# Shaping a nanobody against a Sphingomonas WYL domain protein

Our target is a WYL domain-containing protein from Sphingomonas: MTDTPAGDVPTVFEGIVRQRCLAATYNRTEVTLAPHIIYTRHGDLFIDGVVLERDGRPPKELKLGTFKLAGLTGLRLTPRAFKANPLFIPSDPKYADSTLMTVELG

We start from this nanobody, with both chains numbered sequentially: EVQLVESGGGLVQPGRSLTLSCAASGSIDTSLLMGWYRQAPGKQRELVAAIFKTMTFYADSVKGRFTISRDNAKNSIYLQMNSLRPEDTALYYCARIKNRYGTFGYWGQGTQVTVSS

Here is the predicted structure of the unmutated complex.
């Protein structure tokens, strides 16, 4: 498979549209996350996603995390698929009028 | 249904500029995520630029050289391409990108940009 460099925002869009997990370093930790939504807040881009691995290990509990896009380094698409998780509440007021893209709900 | 028609492509020398235009048949407002994709022969289609409200986003390969803009009165989006390089040669597509349910929307038929000596 040949990957073309796309930049951070296009990579997030692809993860959301194709429902594929992203990998990145965040706060010196390697994370694998299922991106559910990308949105703006105060001029910055944020992603809410379910963390499936931290440093190669699954977490004790799945949680919807909030990640500032600028803090995700080495961001890349992975072949790992996901489905929208009930932890994601798309009607949350924090997303109103600020959403670039969300996962398709089943 | 939105129909999108691209124009403004052509053959240009390296270092020159072109402006691509995309006219939409349906209403375009600031809540829509719109963008430009390009595809060179034998390569995968890639997002070049996107616009949402007043925010713009670019592929790393075009940052600083390309500018996306929207004119709501003319129901159009544009791509200003400066300092063109041979690797910018591609068929360029305007697209409405669905922003609430994660599916690529509609594209035009494309406009060819060829950068060659």
């Amino acid at each position: 498979m040949t990957d073309t460099p796309a930049g951070d925002v296009p990579t997030v869009f692809e993860g959301i549209v194709r429902q594929r997990c992203l990998a990145a370093t965040y706060n010196r930790t390697e994370v694998t996350l299922a991106p559910h939504i990308i949105y703006t807040r105060h001029g910055d881009l944020f992603i809410d996603g379910v963390v499936l691995e931290r440093d190669g290990r699954p977490p004790k509990e799945l949680k919807l995390g909030t990640f500032k896009l600028a803090g995700l380094t080495g961001l890349r698409l992975t072949p790992r698929a996901f489905k929208a998780n009930p932890l994601f509440i798309p009607s949350d007021p924090k997303y109103a009028d600020s959403t670039l893209m969300t996962v398709e709900l089943g | 249904e939105v129909q999108l028609v691209e124009s403004g492509g052509g053959l240009v020398q390296p270092g020159r500029s072109l402006t691509l235009s995309c006219a939409a048949s349906g209403s375009i407002d600031t809540s829509l995520l719109m963008g430009w994709y390009r595809q060179a022969p034998g390569k995968q289609r890639e997002l070049v630029a996107a616009i949402f409200k007043t925010m713009t986003f670019y592929a790393d390969s075009v940052k600083g050289r390309f500018t996306i803009s929207r004119d709501n009165a003319k129901n159009s989006i544009y791509l200003q391409m400066n300092s063109l390089r041979p690797e910018d040669t591609a068929l360029y597509y305007c697209a409405r990108i669905k922003n609430r349910y994660g599916t690529f929307g509609y594209w035009g038929q494309g406009t060819q940009v060829t950068v060659s000596s």

Every structure and every effect of a swap here is inferred from computation, and none is measured.

## Candidate 1

We begin with leucine in place of the binder's Phe52 and threonine in place of its Tyr101. Predicted binding is reduced against the starting design, our reference. Phe52, in CDR2, rests on the target's Thr99 and Leu100, while Tyr101, in CDR3, only grazes target Thr102. The variant cannot be placed reliably, and we cannot blame either swap alone.

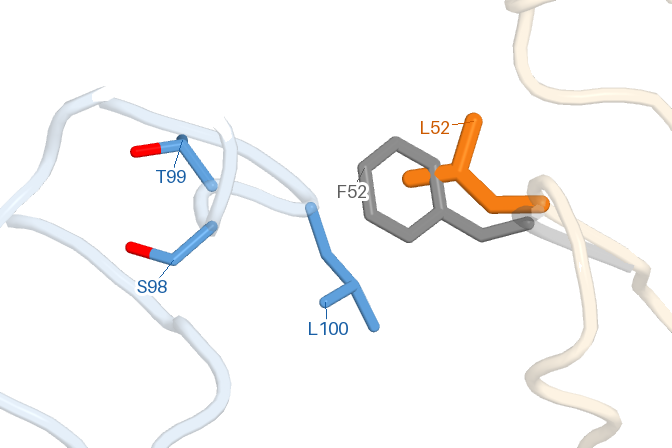
Leucine (orange) in place of Phe52 (gray), overlaid on the reference pose beside target Ser98, Thr99 and Leu100 (blue). Throughout, dashed lines are the polar contacts of just the one model drawn; the discussion ignores those that don't recur across predictions.

## Candidate 2

Aspartate in place of Phe52, with isoleucine in place of Asn99, is predicted to be strongly unfavorable for binding. Asn99 only brushes target residues 100 to 102. A charge where Phe52 meets the target's Leu100 could be costly, but with paired swaps and no dependable pose, that remains an inference.

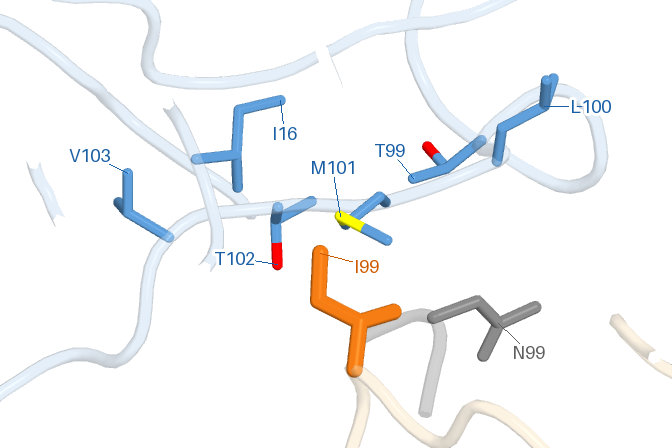
Isoleucine in place of Asn99, overlaid on the reference pose near target Leu100, Met101 and Thr102.

## Candidate 3

Now take leucine in place of Arg100 and histidine in place of Tyr101. Binding-wise, this variant is predicted to be impaired. Both original residues skim the target's Thr102, and the arginine also skims its Tyr95, Asp97 and Thr99. Such light contacts hardly explain the loss, and no trustworthy pose emerges.

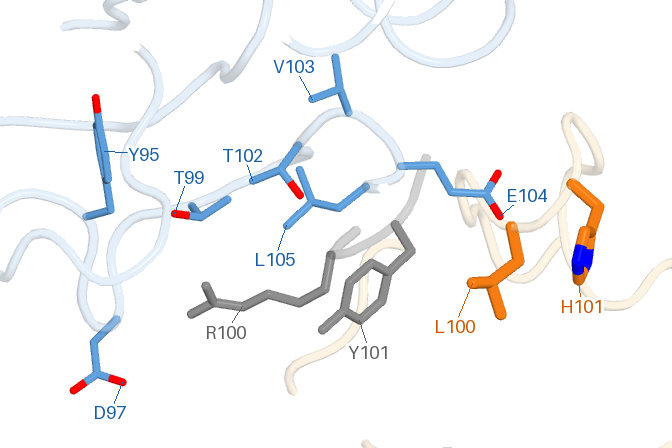
Leucine and histidine in place of Arg100 and Tyr101, overlaid on the reference pose near target Tyr95, Asp97 and Thr102.

## Candidate 4

With tyrosine in place of Lys53, predicted binding is sharply reduced. The lysine hydrogen-bonds to the backbone of the target's Asp97. A bulky ring probably cannot reproduce that flexible amine's reach, although the variant's placement is too uncertain to tell.

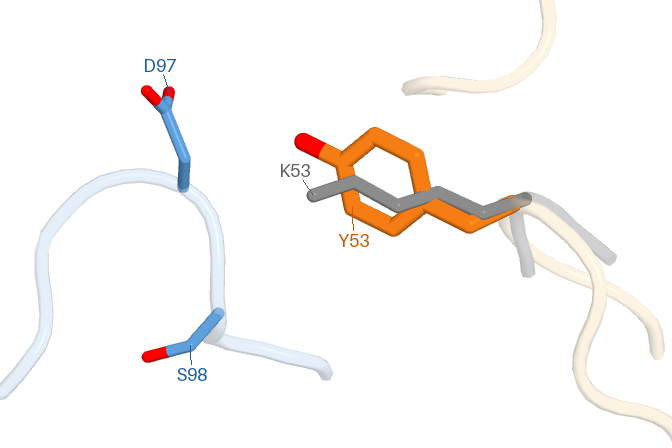
Tyrosine in place of Lys53, overlaid on the reference pose beside target Asp97 and Ser98.

## Candidate 5

Arginine in place of Lys98 is predicted to be highly favorable for binding. Either CDR3 side chain scarcely reaches the target's Met101, but the binder shifts. Its Met55 now meets target Gly43, its Asn99 settles on target Met101, and its Tyr101 backbone hydrogen-bonds to target Glu104. The benefit looks indirect, and this becomes our reference.

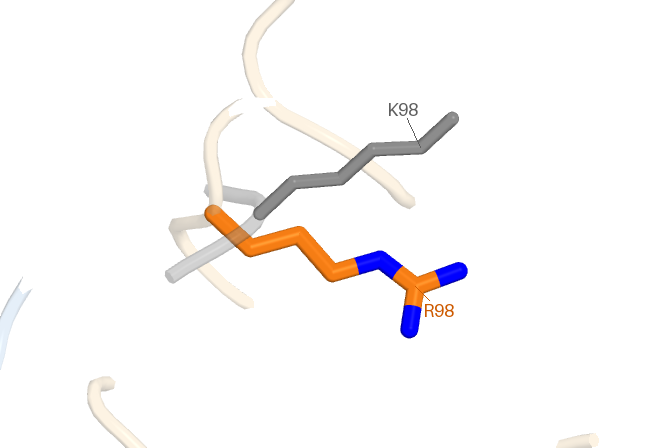
Arginine in place of Lys98, with no target residue near enough to draw.

## Candidate 6

With glycine in place of Thr103, the variant's modelled binding is impaired. A faint contact with target Val17 disappears and the pose moves, separating the binder's Phe52 from target Thr40 and Ser98, and its Met55 from target Gly43. Perhaps glycine leaves CDR3 too loose.

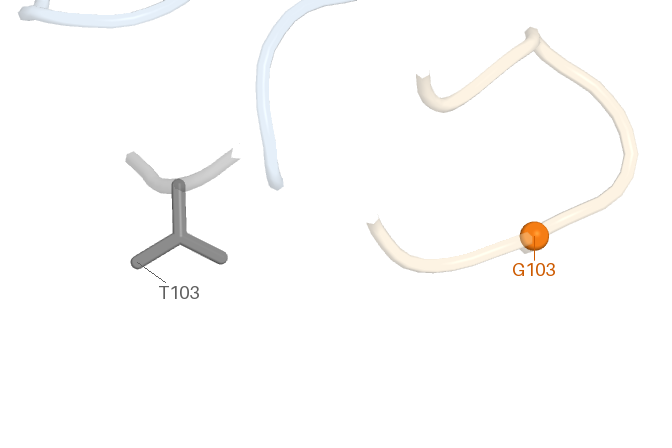
Glycine in place of Thr103, with the reference overlaid on the new pose and no target residue in drawing range.

## Candidate 7

After we put alanine in place of Gly105, predicted binding is reduced. Neither residue holds a target contact. The pose changes, however, and the binder's Asn99 leaves target Val17 and Met101, while its Met55 leaves target Gly43. The added methyl may act through loop shape.

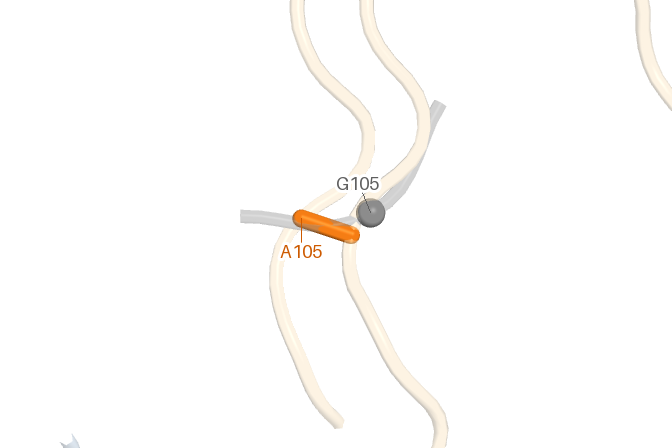
Alanine in place of Gly105, with no target residue close enough to show.

## Candidate 8

Leucine in place of Phe57, together with aspartate in place of Gly102, is computed to be very unfavorable for binding. Phe57 covers a hydrophobic patch, the target's Val9, Leu45 and Leu100, while Gly102 grazes target Val17 and Glu104. Lost packing and repulsion between acids are both plausible, but we have no reliable pose to consult.

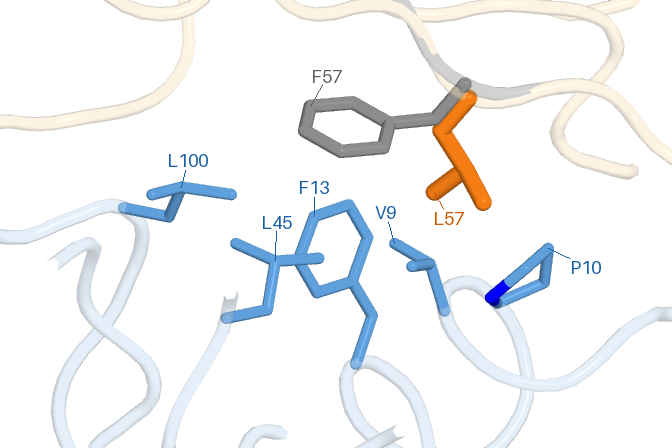
Leucine in place of Phe57, overlaid on the reference pose among target Val9, Phe13, Leu45 and Leu100.

## Candidate 9

Next comes glutamine in place of Met34, in CDR1. Binding-wise, the variant is predicted to be improved. Neither residue steadily touches the target, so the effect is presumably indirect. As the binder resettles, its Gln44 hydrogen-bonds to target Arg18, its Phe57 reaches target Phe13, and its Tyr101 meets target Pro90, while its Leu33, Phe52 and Met55 give up some packing. We carry Gln34 forward alongside Arg98.

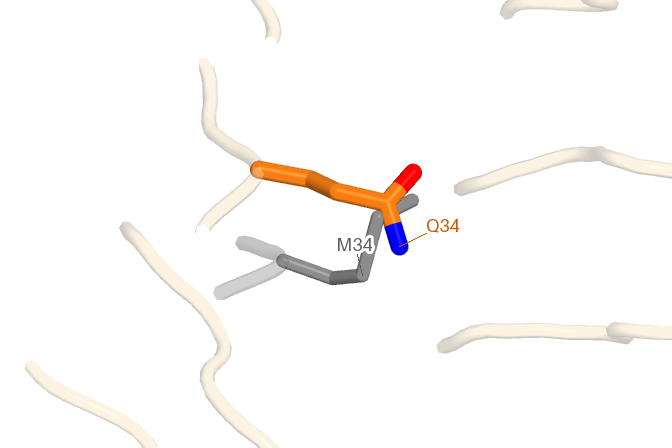
Glutamine in place of Met34, with no target residue in drawing range.

## Candidate 10

On this reference we again put glycine in place of Thr103, and predicted binding is reduced. Here the threonine lies against the target's Val17, Met101 and Glu104, hydrogen-bonding to that glutamate through both side chain and backbone. Glycine keeps only the backbone bond, which suggests that threonine's methyl and hydroxyl help anchor the loop.

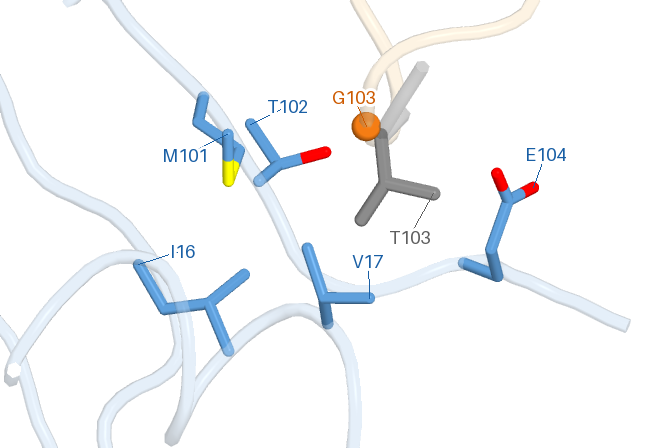
Glycine in place of Thr103, near target Val17, Met101 and Glu104.

## Candidate 11

Arginine in place of Phe104 is expected to be strongly unfavorable for binding. The ring sits on the target's Met101, whereas arginine merely brushes target Glu104. The binder's Arg100 gains target Ala96, but its Thr103 loses packing and its Gly102 loses a backbone bond to target Thr102. The methionine apparently prefers a nonpolar partner.

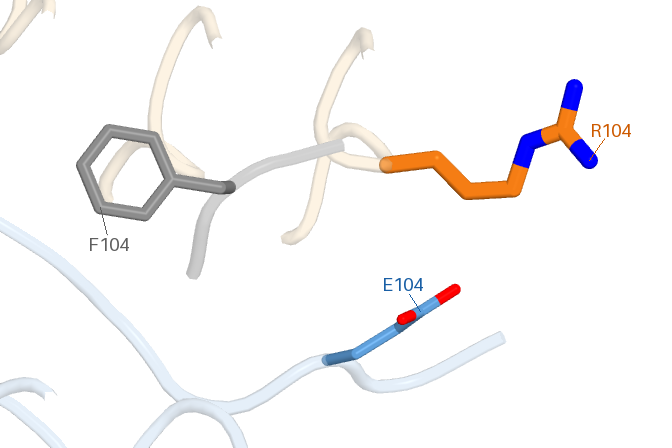
Arginine in place of Phe104 near target Glu104, with the reference overlaid on the new pose.

## Candidate 12

With phenylalanine in place of Tyr101, the variant is essentially unchanged in predicted binding. The ring keeps target Pro90 and lets go of target Ser91, while the binder's Arg100 picks up target Thr99. The hydroxyl seems dispensable, but the reference keeps its tyrosine.

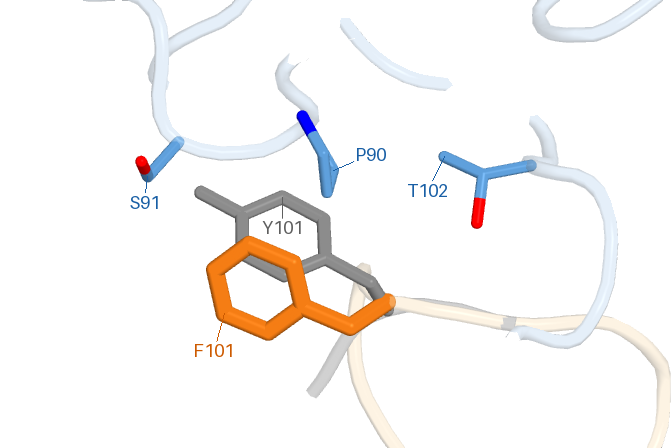
Phenylalanine in place of Tyr101, beside target Pro90, Ser91 and Thr102.

## Candidate 13

Now consider methionine back in place of Gln34, plus proline in place of Arg100. Predicted binding is greatly reduced. Neither outgoing residue has a stable target contact, and proline just grazes target Thr102. The pose shifts, taking the binder's Tyr101 off target Pro90 and Ser91 and breaking its Gly102 backbone bond to target Thr102. Proline may distort CDR3, but we have also undone a helpful swap.

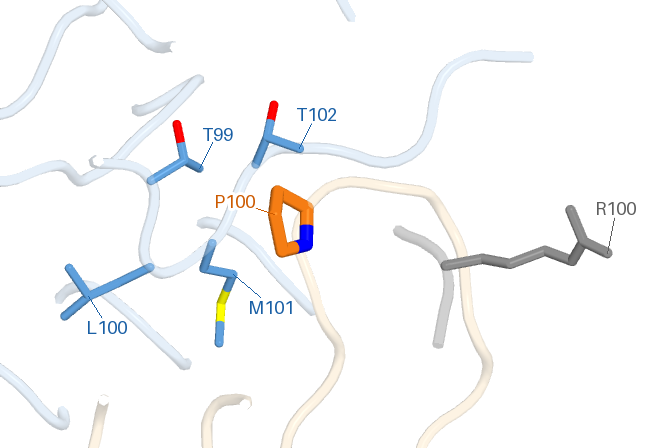
Proline in place of Arg100 near target Thr99 through Thr102, with the reference overlaid on the new pose.

## Candidate 14

Histidine in place of Arg98 is modelled as roughly neutral for binding. Neither engages the target steadily, and changes elsewhere seem to cancel. The binder's Tyr101 trades packing for a backbone bond to target Leu105, its Leu33 gains target Leu100, and its Thr103 loses target Val17. Arg98 stays.

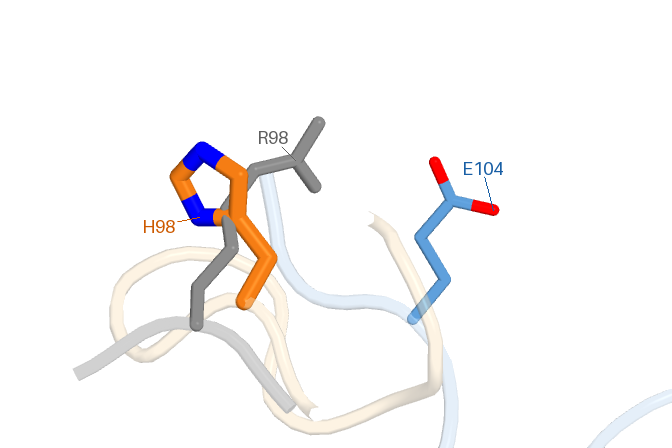
Histidine in place of Arg98, shown with target Glu104.

## Candidate 15

Take lysine in place of Ile97 and alanine in place of Gly105. Binding-wise, we have a predicted improvement. Isoleucine brushes the target's Leu100, lysine brushes its Met101 too, and binder position 105 still holds no contact. The binder's Phe52 regains target Thr40, while its Phe57 loses target Phe13 and its Tyr101 loses target Ser91. Alanine alone was unfavorable on an earlier reference, but lysine is never tested alone, so we credit the pair and carry both forward.

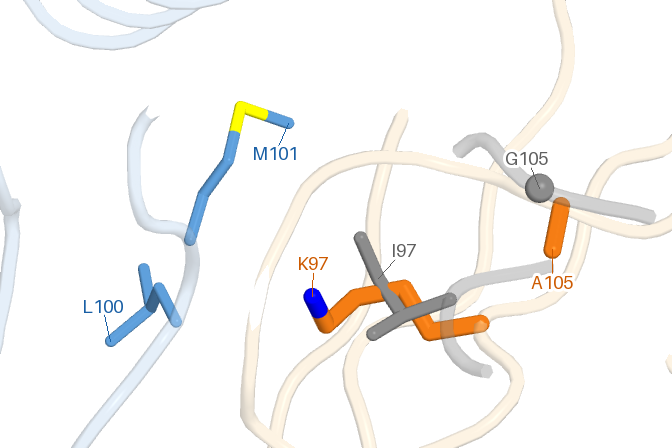
Lysine and alanine in place of Ile97 and Gly105, shown with target Leu100 and Met101.

## Candidate 16

With alanine in place of Gly102, computed binding is reduced. The glycine backbone hydrogen-bonds to the target's Thr102, whereas alanine only skims that area. New bonds from the binder's Lys97 and Arg100 to the target backbone apparently fail to compensate. Even a methyl may hinder the close approach.

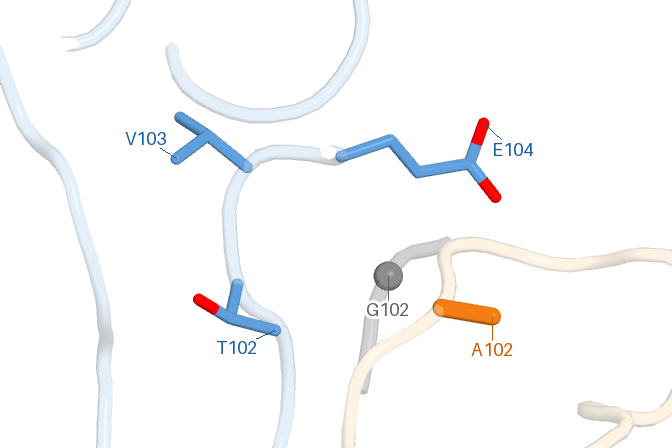
Alanine in place of Gly102, beside target Thr102, Val103 and Glu104.

## Candidate 17

Isoleucine in place of Gly102 is predicted to be unfavorable for binding. It leans on target Glu104, but the bonds to target Thr102 vanish, and the binder's Arg100 switches its backbone partner from target Tyr95 to Pro90. Small and large side chains both lose, which suggests that this spot needs glycine's compactness or flexibility.

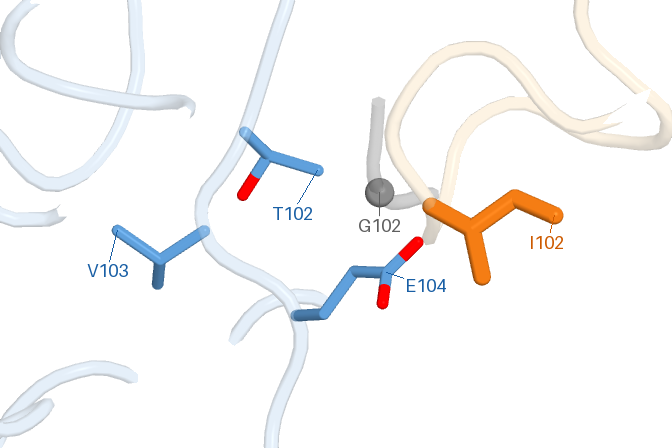
Isoleucine in place of Gly102, beside target Thr102, Val103 and Glu104.

## Candidate 18

With glycine in place of Phe52 and isoleucine in place of Phe57, the variant's predicted binding is severely impaired. Glycine abandons the target's Thr40, Ser98, Thr99 and Leu100. Isoleucine keeps target Val9 but exchanges the target's Leu45 and Leu100 for its Pro10 and Phe13. The binder's Lys53 also loses its hydrogen bond, though its Met55 and Asp60 find new contacts. Removing both rings probably sacrifices too much packing.

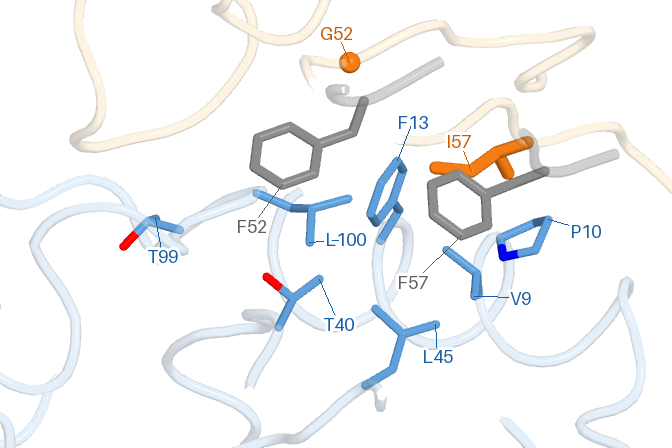
Glycine and isoleucine in place of Phe52 and Phe57, among target Val9, Phe13, Thr40, Leu45 and Leu100.

## What this target wants

Our best design is candidate 15, which carries Gln34, Lys97, Arg98 and Ala105. It is predicted to bind far better than the start, with a confidently modelled interface.

Here is its sequence: EVQLVESGGGLVQPGRSLTLSCAASGSIDTSLLQGWYRQAPGKQRELVAAIFKTMTFYADSVKGRFTISRDNAKNSIYLQMNSLRPEDTALYYCARKRNRYGTFAYWGQGTQVTVSS

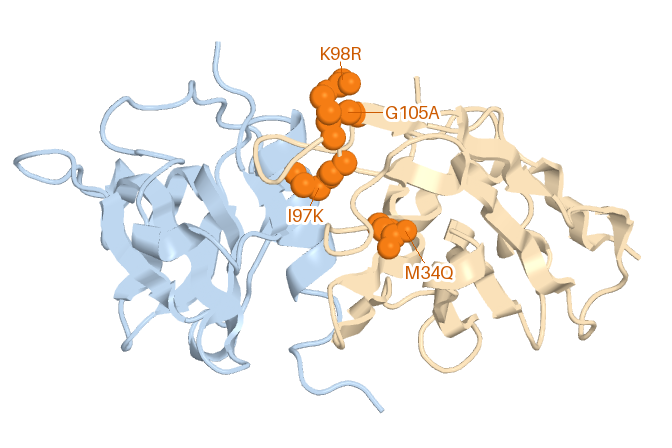
The final complex, with the target pale blue, the binder pale orange and the side chains that differ from the start as orange spheres.

Notice that the retained swaps make little or no contact themselves, so they seem to work by adjusting how the binder sits.

In CDR2, the predictions favor aromatic rings at 52 and 57 around the target's Leu100, though these are only tested in paired swaps, and lysine at 53 to reach the backbone of target Asp97. The binder's Leu33 and Leu47 cover target Phe13 and are never varied.

In CDR3, they favor glycine at 102 for backbone bonding to target Thr102, threonine at 103 for packing and hydrogen bonding at target Glu104, and phenylalanine at 104 against target Met101. Either tyrosine or phenylalanine serves at binder position 101, beside target Pro90.

So the predictions advise us against stripping the CDR2 rings, putting charge on the hydrophobic contacts, adding a side chain at binder position 102 or removing the one at 103. They favor keeping those anchors and exploring the residues around them.